The starting design was a 123-residue nanobody (VHH) modelled against an archaeal ribbon-helix-helix protein of the CopG family, where it sat on a largely helical surface. All structures and outcomes described here were computed, and none was measured in an experiment.

Target sequence: MVVVSVSIGEKLLEEIDRIRDDMGFSGRSDVIRTAARRFIDEKKNLDELSGDINAVIFLIHHKRVEDRVNNIKHDYEDIINTQVHSHLRDGNCLEIFILEGDAERITELADRFHGCGMKHIKLITV

Starting nanobody, numbered sequentially rather than by an antibody scheme: QVQLQESGGGLVQAGGSLRVSCAASGRPSGPLRYAWFRQAPGKEREFLAAMRFFRSPIYGDSVRGRFTISRDYAKNSVDLQLDGLRPEDTAVYYCAAVEARSAGESPSDYDYWGQGTQVTVSS

A model of the two together, with the target as the first chain:
């Protein structure tokens, strides 16, 4: 076992302590180890994808980047089964893309959307 | 506009290690995609590594297992760790970046380039 030190803001630490208590973790280190393992497992799963898959990309972006999102979408219409677009009250747009196709193209599309300056982006593989 | 500045080059003995760094300045309209290339005299620019967001970085065949691209959030830089250096690694090392496109292996995939940092490996 290796011991390391990390700097954590006071507000984040309070949230860690709340999760520890609410979910019954044995301590702060247990919360942090669990979170790190889940993050690592997610990255490994993305790297192991191959062949044709089904996926969902969830985005929130500011309205001013909508044209860039649409230009990117044009290059990937072959893998987009469904797109849901909604205007949110705060001047942002919600996009949901339901995808079927090659894993590399799907992750490439997600990378290009991330590069446009998304407020939030999530890639979910089914 | 975005400007890239490389640092960390120098002279190193064969088998040694160096870390080169790339800092970006200016105001990009969104996240940058970073890559490292190198160019030896009389040769074309060679792809070394590129950052990806959803997958692990891409590496050129000649450097896979020896070079590591990473983000240093404390320095706000994208670094290339050069391990197991050989005299044939002697080159000018260039940082490259692009907005709103996937990282790729071709120099034409990138819009912004630094001036380069010299790495010289002696035998």
């Amino acid at each position: 076992m290796v011991v390391v030190s990390v700097s954590i803001g006071e507000k984040l630490l309070e949230e860690i302590d709340r999760i520890r208590d609410d979910m019954g973790f044995s301590g702060r280190s247990d919360v942090i180890r669990t979170a790190a393992r889940r993050f690592i497992d997610e990255k490994k799963n993305l790297d192991e994808l191959s062949g044709d898959i089904n996926a969902v990309i969830f985005l929130i972006h500011h309205k001013r980047v909508e044209d860039r999102v649409n230009n990117i979408k044009h290059d990937y219409e072959d893998i987009i089964n469904t797109q849901v677009h909604s205007h949110l009250r705060d001047g942002n747009c919600l996009e949901i893309f339901i995808l079927e196709g090659d894993a590399e193209r799907i992750t490439e599309l997600a990378d290009r959307f991330h590069g446009c300056g998304m407020k939030h982006i999530k890639l979910i593989t089914v | 506009q975005v400007q890239l500045q490389e640092s960390g080059g120098g002279l190193v003995q064969a088998g040694g290690s160096l870390r080169v760094s790339c800092a970006a300045s200016g105001r990009p309209s969104g996240p940058l995609r970073y890559a490292w290339f190198r160019q030896a005299p009389g040769k074309e620019r060679e792809f070394l590594a590129a950052m990806r967001f959803f997958r692990s970085p891409i590496y050129g065949d000649s450097v896979r297992g020896r070079f590591t691209i990473s983000r240093d959030y404390a320095k706000n830089s994208v670094d290339l760790q050069l391990d197991g250096l050989r005299p044939e690694d002697t080159a000018v090392y260039y940082c490259a970046a692009v907005e709103a496109r996937s990282a790729g292996e071709s120099p034409s995939d990138y819009d912004y380039w630094g001036q380069g940092t010299q790495v010289t490996v002696s035998s």

In the nanobody's CDR2 loop, Phe54 lay against target Leu46, Ala110, Asp111, Ile121 and Leu123. Around it, Arg52 and Arg55 formed salt bridges with target Glu104, and the loop's backbone hydrogen-bonded to target Lys43, Asp47 and Asp111. From CDR1, Ser29 reached target Arg68, Pro31 rested on the stretch around target Gly115, and Arg33 hydrogen-bonded to target His114 and the backbone of target Asp111. CDR3 met target Arg112 through Ser102.

## Variant 1: P31I, R52D, F54M

These mutations replaced Pro31, which lay on target His114, Gly115 and Gly117, Arg52, which paired with target Glu104, and Phe54, which occupied the hydrophobic patch around target Leu46. The variant was expected to be a weaker binder than the starting design, and it could not be placed reliably. An aspartate facing Glu104 would turn attraction into repulsion, although either of the other changes could also have contributed.

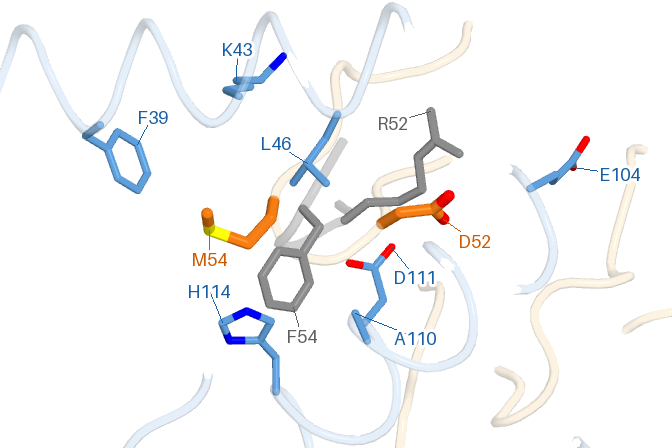
F54M and R52D, with old side chains in gray, new ones in orange, and target residues including Leu46, Glu104 and Asp111 in blue. Throughout, dashed lines are the polar contacts of just the one model drawn; the text goes by what most predictions agree on, which may be fewer bonds.

## Variant 2: S29T, F53N, S56D

Ser29 had hydrogen-bonded to target Arg68 and Ser56 to target Asp47, while Phe53 leaned on target His114. Predicted affinity decreased, and no dependable pose emerged. Plausible costs were the loss of a ring against the histidine and the arrival of a carboxylate beside Asp47.

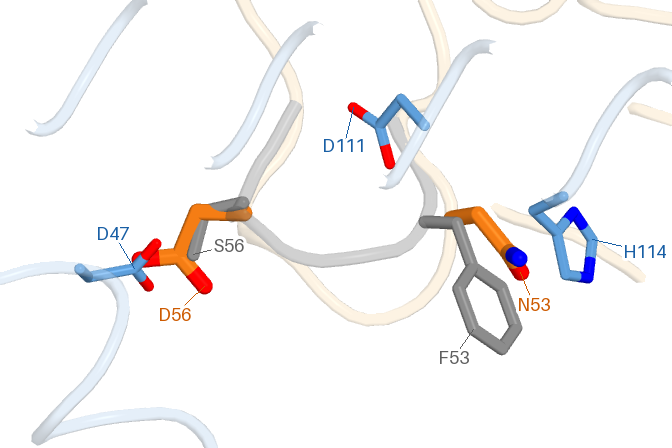
F53N and S56D, overlaid on the earlier pose, with target Asp47, Asp111 and His114.

## Variant 3: F53L, S102N

Leucine replaced the Phe53 ring beside target His114, and asparagine replaced Ser102 beside target Arg112. The pair was expected to hurt, and the new contacts remained uncertain. Leucine is hydrophobic but has no flat aromatic face, which may have mattered against a histidine, though its effect was not separated from that of S102N.

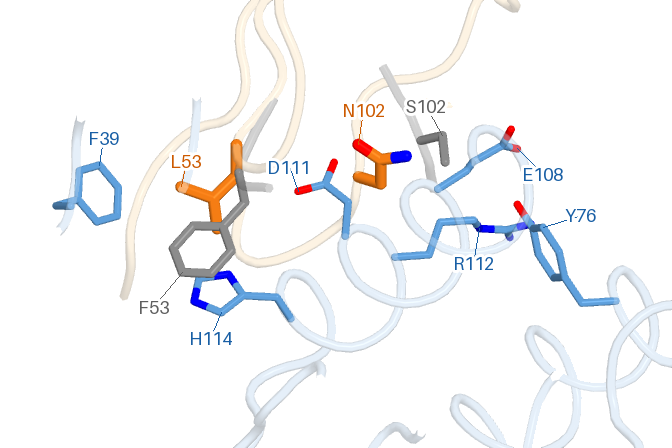
F53L and S102N with target residues including Asp111, Arg112 and His114.

## Variant 4: F54Y, S102F

Phe54 gained a hydroxyl in the hydrophobic patch, and Ser102, which touched target Arg112, became a bulky aromatic. These mutations were predicted to diminish binding. Without a trustworthy pose the cause could only be guessed: burying a hydroxyl among aliphatic side chains is costly, and Phe102 may have crowded its surroundings.

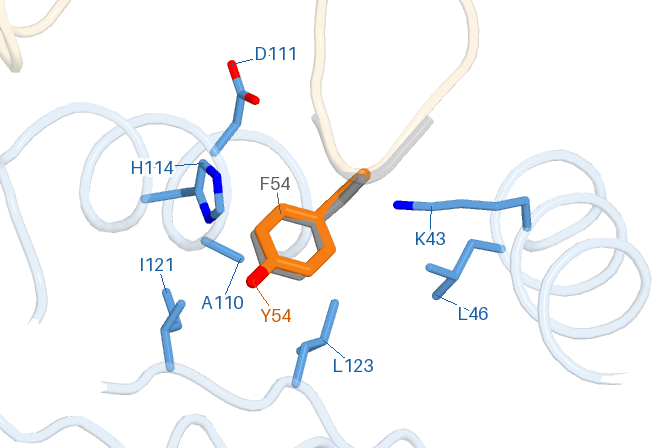
F54Y with target residues including Leu46, Ala110, Ile121 and Leu123.

## Variant 5: P31L, F54K, A100P

Lysine took the place of Phe54 in the patch, leucine that of Pro31 by target Gly115, and proline that of Ala100, which had only grazed target Ile72, Arg112, Gly115 and Cys116. A weaker binder was expected, with no well-defined placement. A charged amine probably suited the nonpolar patch poorly, and removing one proline while adding another could have reshaped CDR1 and CDR3.

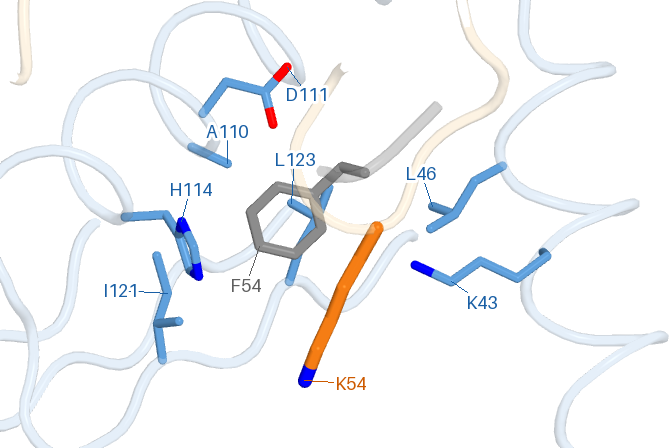
F54K, overlaid on the earlier pose, with target residues including Leu46, Ile121 and Leu123.

## Variant 6: S56G, R101K

Ser56 had held target Asp47 through both side chain and backbone, whereas Arg101 merely brushed target Arg112. With glycine and lysine in their places, predicted affinity decreased. The pose was unresolved, but glycine lacks the hydroxyl that bonded to Asp47 and may also have loosened CDR2. A cost from the lysine could not be excluded.

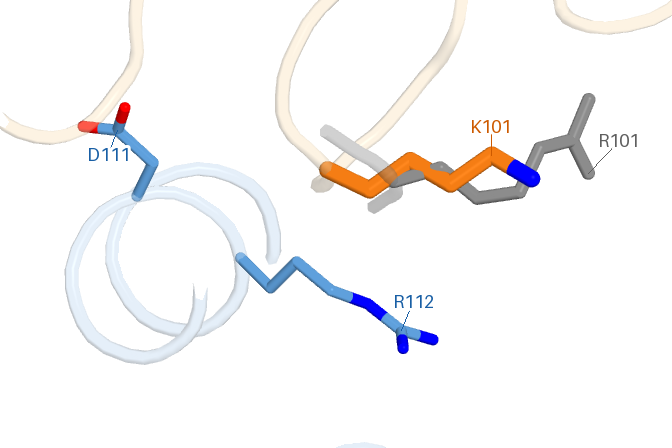
R101K, overlaid on the earlier pose, with target Asp111 and Arg112.

## Variant 7: F53R, F54M, S56K

Long, flexible side chains replaced Phe53 on target His114, Phe54 in the patch and Ser56 at target Asp47. Together they were expected to hurt. Lysine might in principle have paired with Asp47, but no credible complex supported this. Removing both rings perhaps cost the loop its fit to the surface.

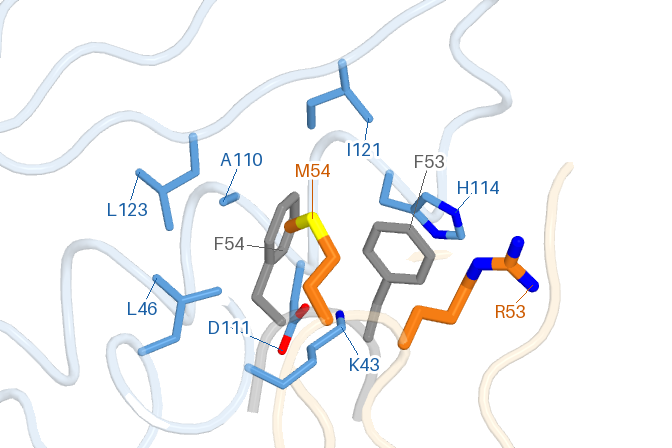
F54M and F53R, overlaid on the earlier pose, with target residues including Leu46, His114 and Ile121.

## Variant 8: F54W, R55N

The ring in the patch was enlarged and its neighbour shortened. Arg55 had hydrogen-bonded to the backbone of target Leu46 and Leu49, lain along target Thr107 and paired with target Glu104. The combination was predicted to diminish binding and gave no settled pose. Asparagine lacks arginine's reach and charge, and tryptophan may have been too large for the patch.

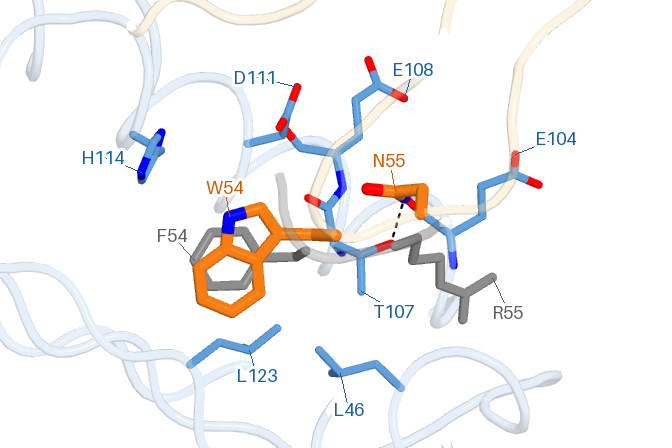
F54W and R55N with target residues including Leu46, Glu104 and Thr107.

## Variant 9: S29Y, G30M

Two small CDR1 residues grew: Ser29, the partner of target Arg68, and Gly30, in light contact with target Gly115. This variant was expected to be a weaker binder. Its contacts were too uncertain to explain why, though the loop may have lacked room for the added bulk or needed glycine's backbone freedom.

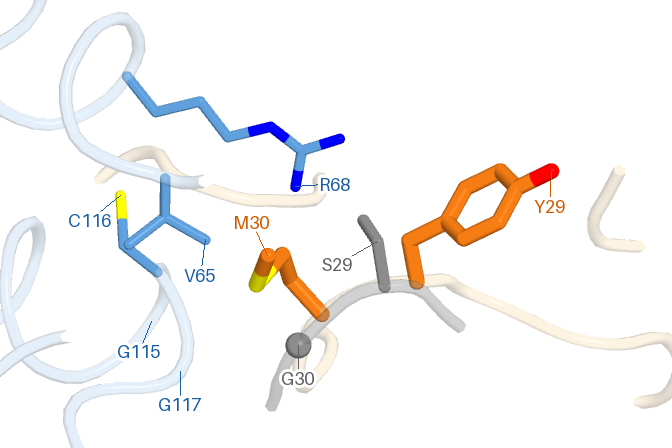
G30M and S29Y with target residues including Arg68, Gly115 and Cys116.

## Variant 10: F53V, F54Y

Valine replaced Phe53 against target His114, and tyrosine replaced Phe54 in the patch. Predicted affinity decreased, and the nanobody had no convincing placement. F54Y had now appeared in two unfavorable variants, consistent with an unwelcome hydroxyl, but the short, branched valine could equally have lost the histidine contact.

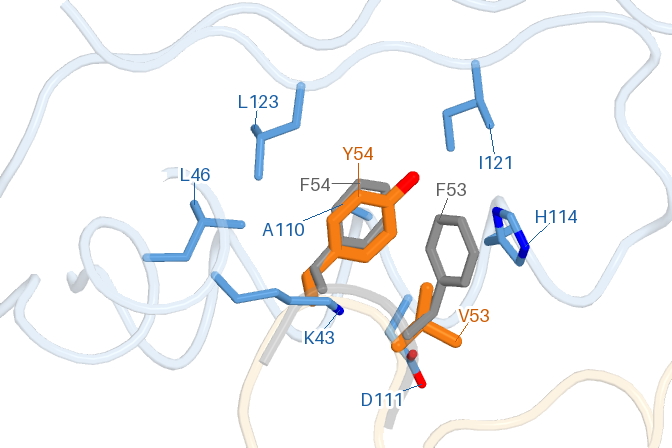
F54Y and F53V with target residues including Leu46, His114 and Leu123.

## Variant 11: R55Y, S102A

Arg55, which linked target Glu104 with the backbone of target Leu46 and Leu49, became tyrosine, and Ser102 lost its hydroxyl beside target Arg112. The mutations were expected to hurt. No new contacts could be assigned with confidence, but tyrosine cannot form arginine's salt bridge, which made position 55 a reasonable suspect.

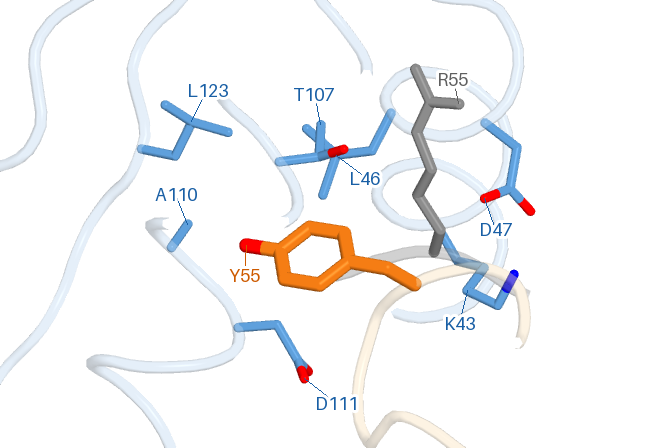
R55Y with target residues including Leu46, Asp47 and Thr107.

## Variant 12: F53Y, I58L, S102K

Phe53 had rested on target His114 and Ser102 on target Arg112, while Ile58 had no lasting target contact. Their replacements were predicted to boost binding, and this variant became the running best, carrying all three mutations forward.

Tyr53 kept the His114 contact and the backbone hydrogen bonds to target Lys43 and Asp111. Neither Leu58 nor Lys102 touched the target steadily, but binder Arg101 now made a backbone hydrogen bond to target Arg112 and lay against target Arg68, despite their like charges. The gain may have come from a repositioned CDR3, although no single mutation could be credited.

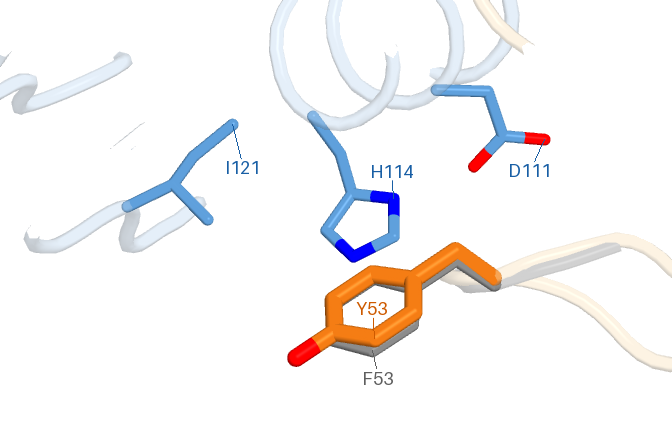
F53Y with target Asp111, His114 and Ile121.

## Variant 13: F54W, R55H, S56T

Three consecutive CDR2 residues changed: Phe54 in the patch, Arg55 at target Glu104 and Ser56 at target Asp47. The result was expected to be a far weaker binder than the running best, and it lacked a reliable pose. A larger ring, a short and mostly neutral histidine, and a branched threonine could have disturbed the packing and its surrounding polar bonds at once.

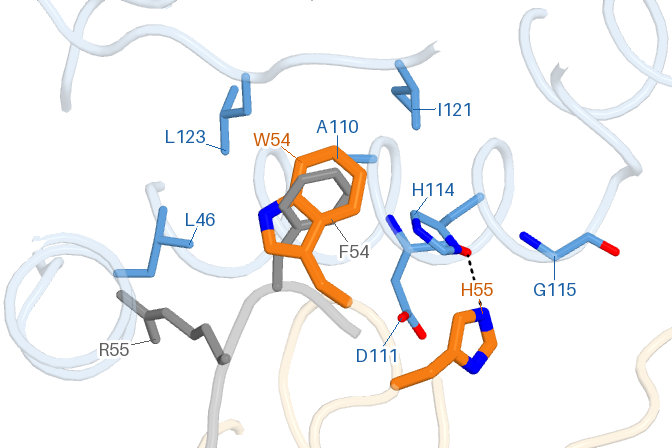
F54W and R55H with target residues including Leu46, Asp111 and Leu123.

## Variant 14: P31A, D111A

Alanine replaced both Pro31, which lay on target His114, Gly115 and Gly117, and the nanobody's own Asp111, a CDR3 residue with no persistent target contact. Predicted affinity decreased sharply, leaving the pose undetermined. Either the proline's packing mattered in this design, or the aspartate may have helped shape CDR3 from within the nanobody.

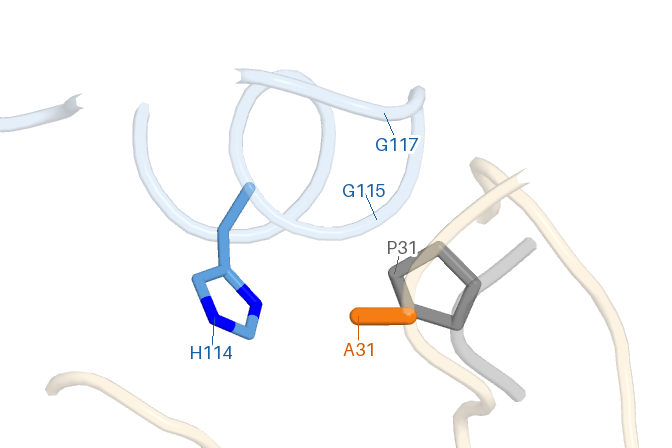
P31A with target His114, Gly115 and Gly117.

## Variant 15: A100L, G104A

In CDR3, Ala100 had only skimmed target Asp111, Arg112 and Gly115, and Gly104 made no stable contact. Enlarging both was expected to help, and the two mutations joined the running best.

Leu100 settled against target Asp111, His114 and Gly115, while binder Pro31 lost its contact with His114. The leucine probably filled space that alanine could not reach. Ala104 still made no steady contact but might have stiffened the loop.

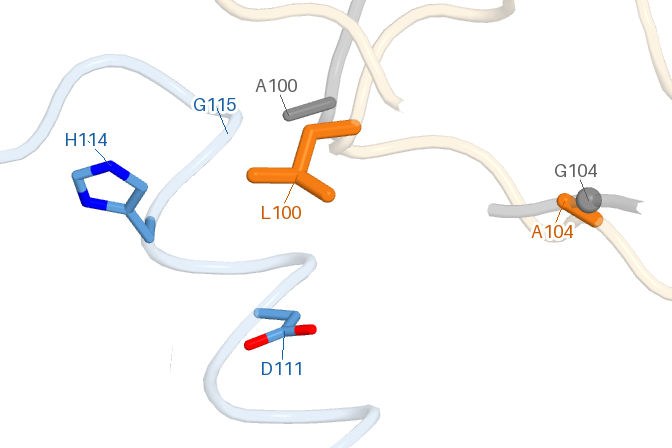
A100L and G104A with target Asp111, His114 and Gly115.

## Variant 16: P31A, P107A

Two prolines became alanine: Pro31, now resting only on target Gly115, and Pro107, which had no sustained target contact. Predicted affinity increased, and both mutations were kept.

Ala31 just grazed Gly115 and Ala107 gained no steady contact, so the contacts did not explain the improvement. The tolerance of P31A cast suspicion on D111A in variant 14, although Pro31 had covered more of the target in that earlier background.

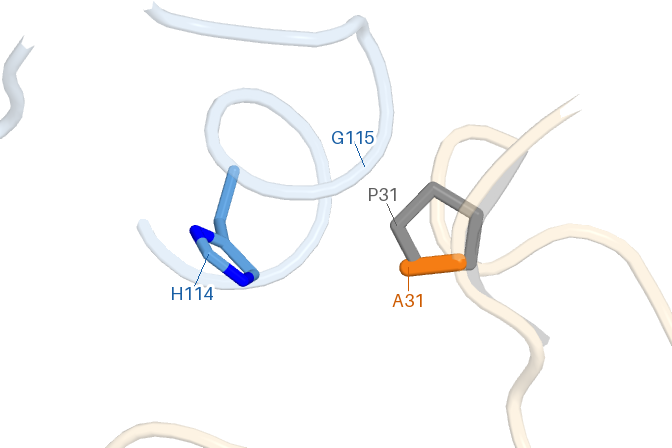
P31A with target His114 and Gly115.

## The final design and the target's preferences

Variant 16 was the best overall, combining P31A, F53Y, I58L, A100L, S102K, G104A and P107A. It was expected to be a far stronger binder than the starting design, with an interface predicted at moderate confidence.

Final sequence: QVQLQESGGGLVQAGGSLRVSCAASGRPSGALRYAWFRQAPGKEREFLAAMRYFRSPLYGDSVRGRFTISRDYAKNSVDLQLDGLRPEDTAVYYCAAVELRKAAESASDYDYWGQGTQVTVSS

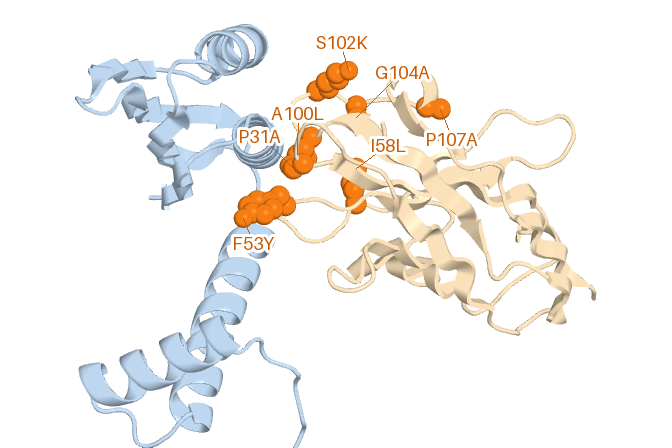
The whole final complex, with the target in pale blue, the nanobody in pale orange and side chains that differ from the start as orange spheres.

The predictions favored an interface carried by CDR2, with a nonpolar centre and a polar rim. They kept phenylalanine at 54 against target Leu46, Ala110, Ile121 and Leu123, an aromatic ring at 53 against target His114, arginines at 52 and 55 for target Glu104, and serine at 56 for target Asp47. In CDR3 they favored leucine at 100 against target Asp111 and Gly115, with Arg101 lying along target Arg68, Gly115 and Cys116. Like charges remained close between binder Arg101 and target Arg68, and between binder Glu105 and target Glu108, and any benefit of relieving them was untested.

Predicted affinity fell in every variant that replaced binder Arg52, Phe54, Arg55 or Ser56, removed the ring at 53, enlarged residues 29 and 30, or removed the nanobody's Asp111. Because mutations always came in groups, each of these was a caution rather than an isolated effect. On balance, the predictions favored preserving the chemistry of the CDR2 contacts, keeping acidic side chains away from target Asp47 and Glu104, and adding packing through CDR3.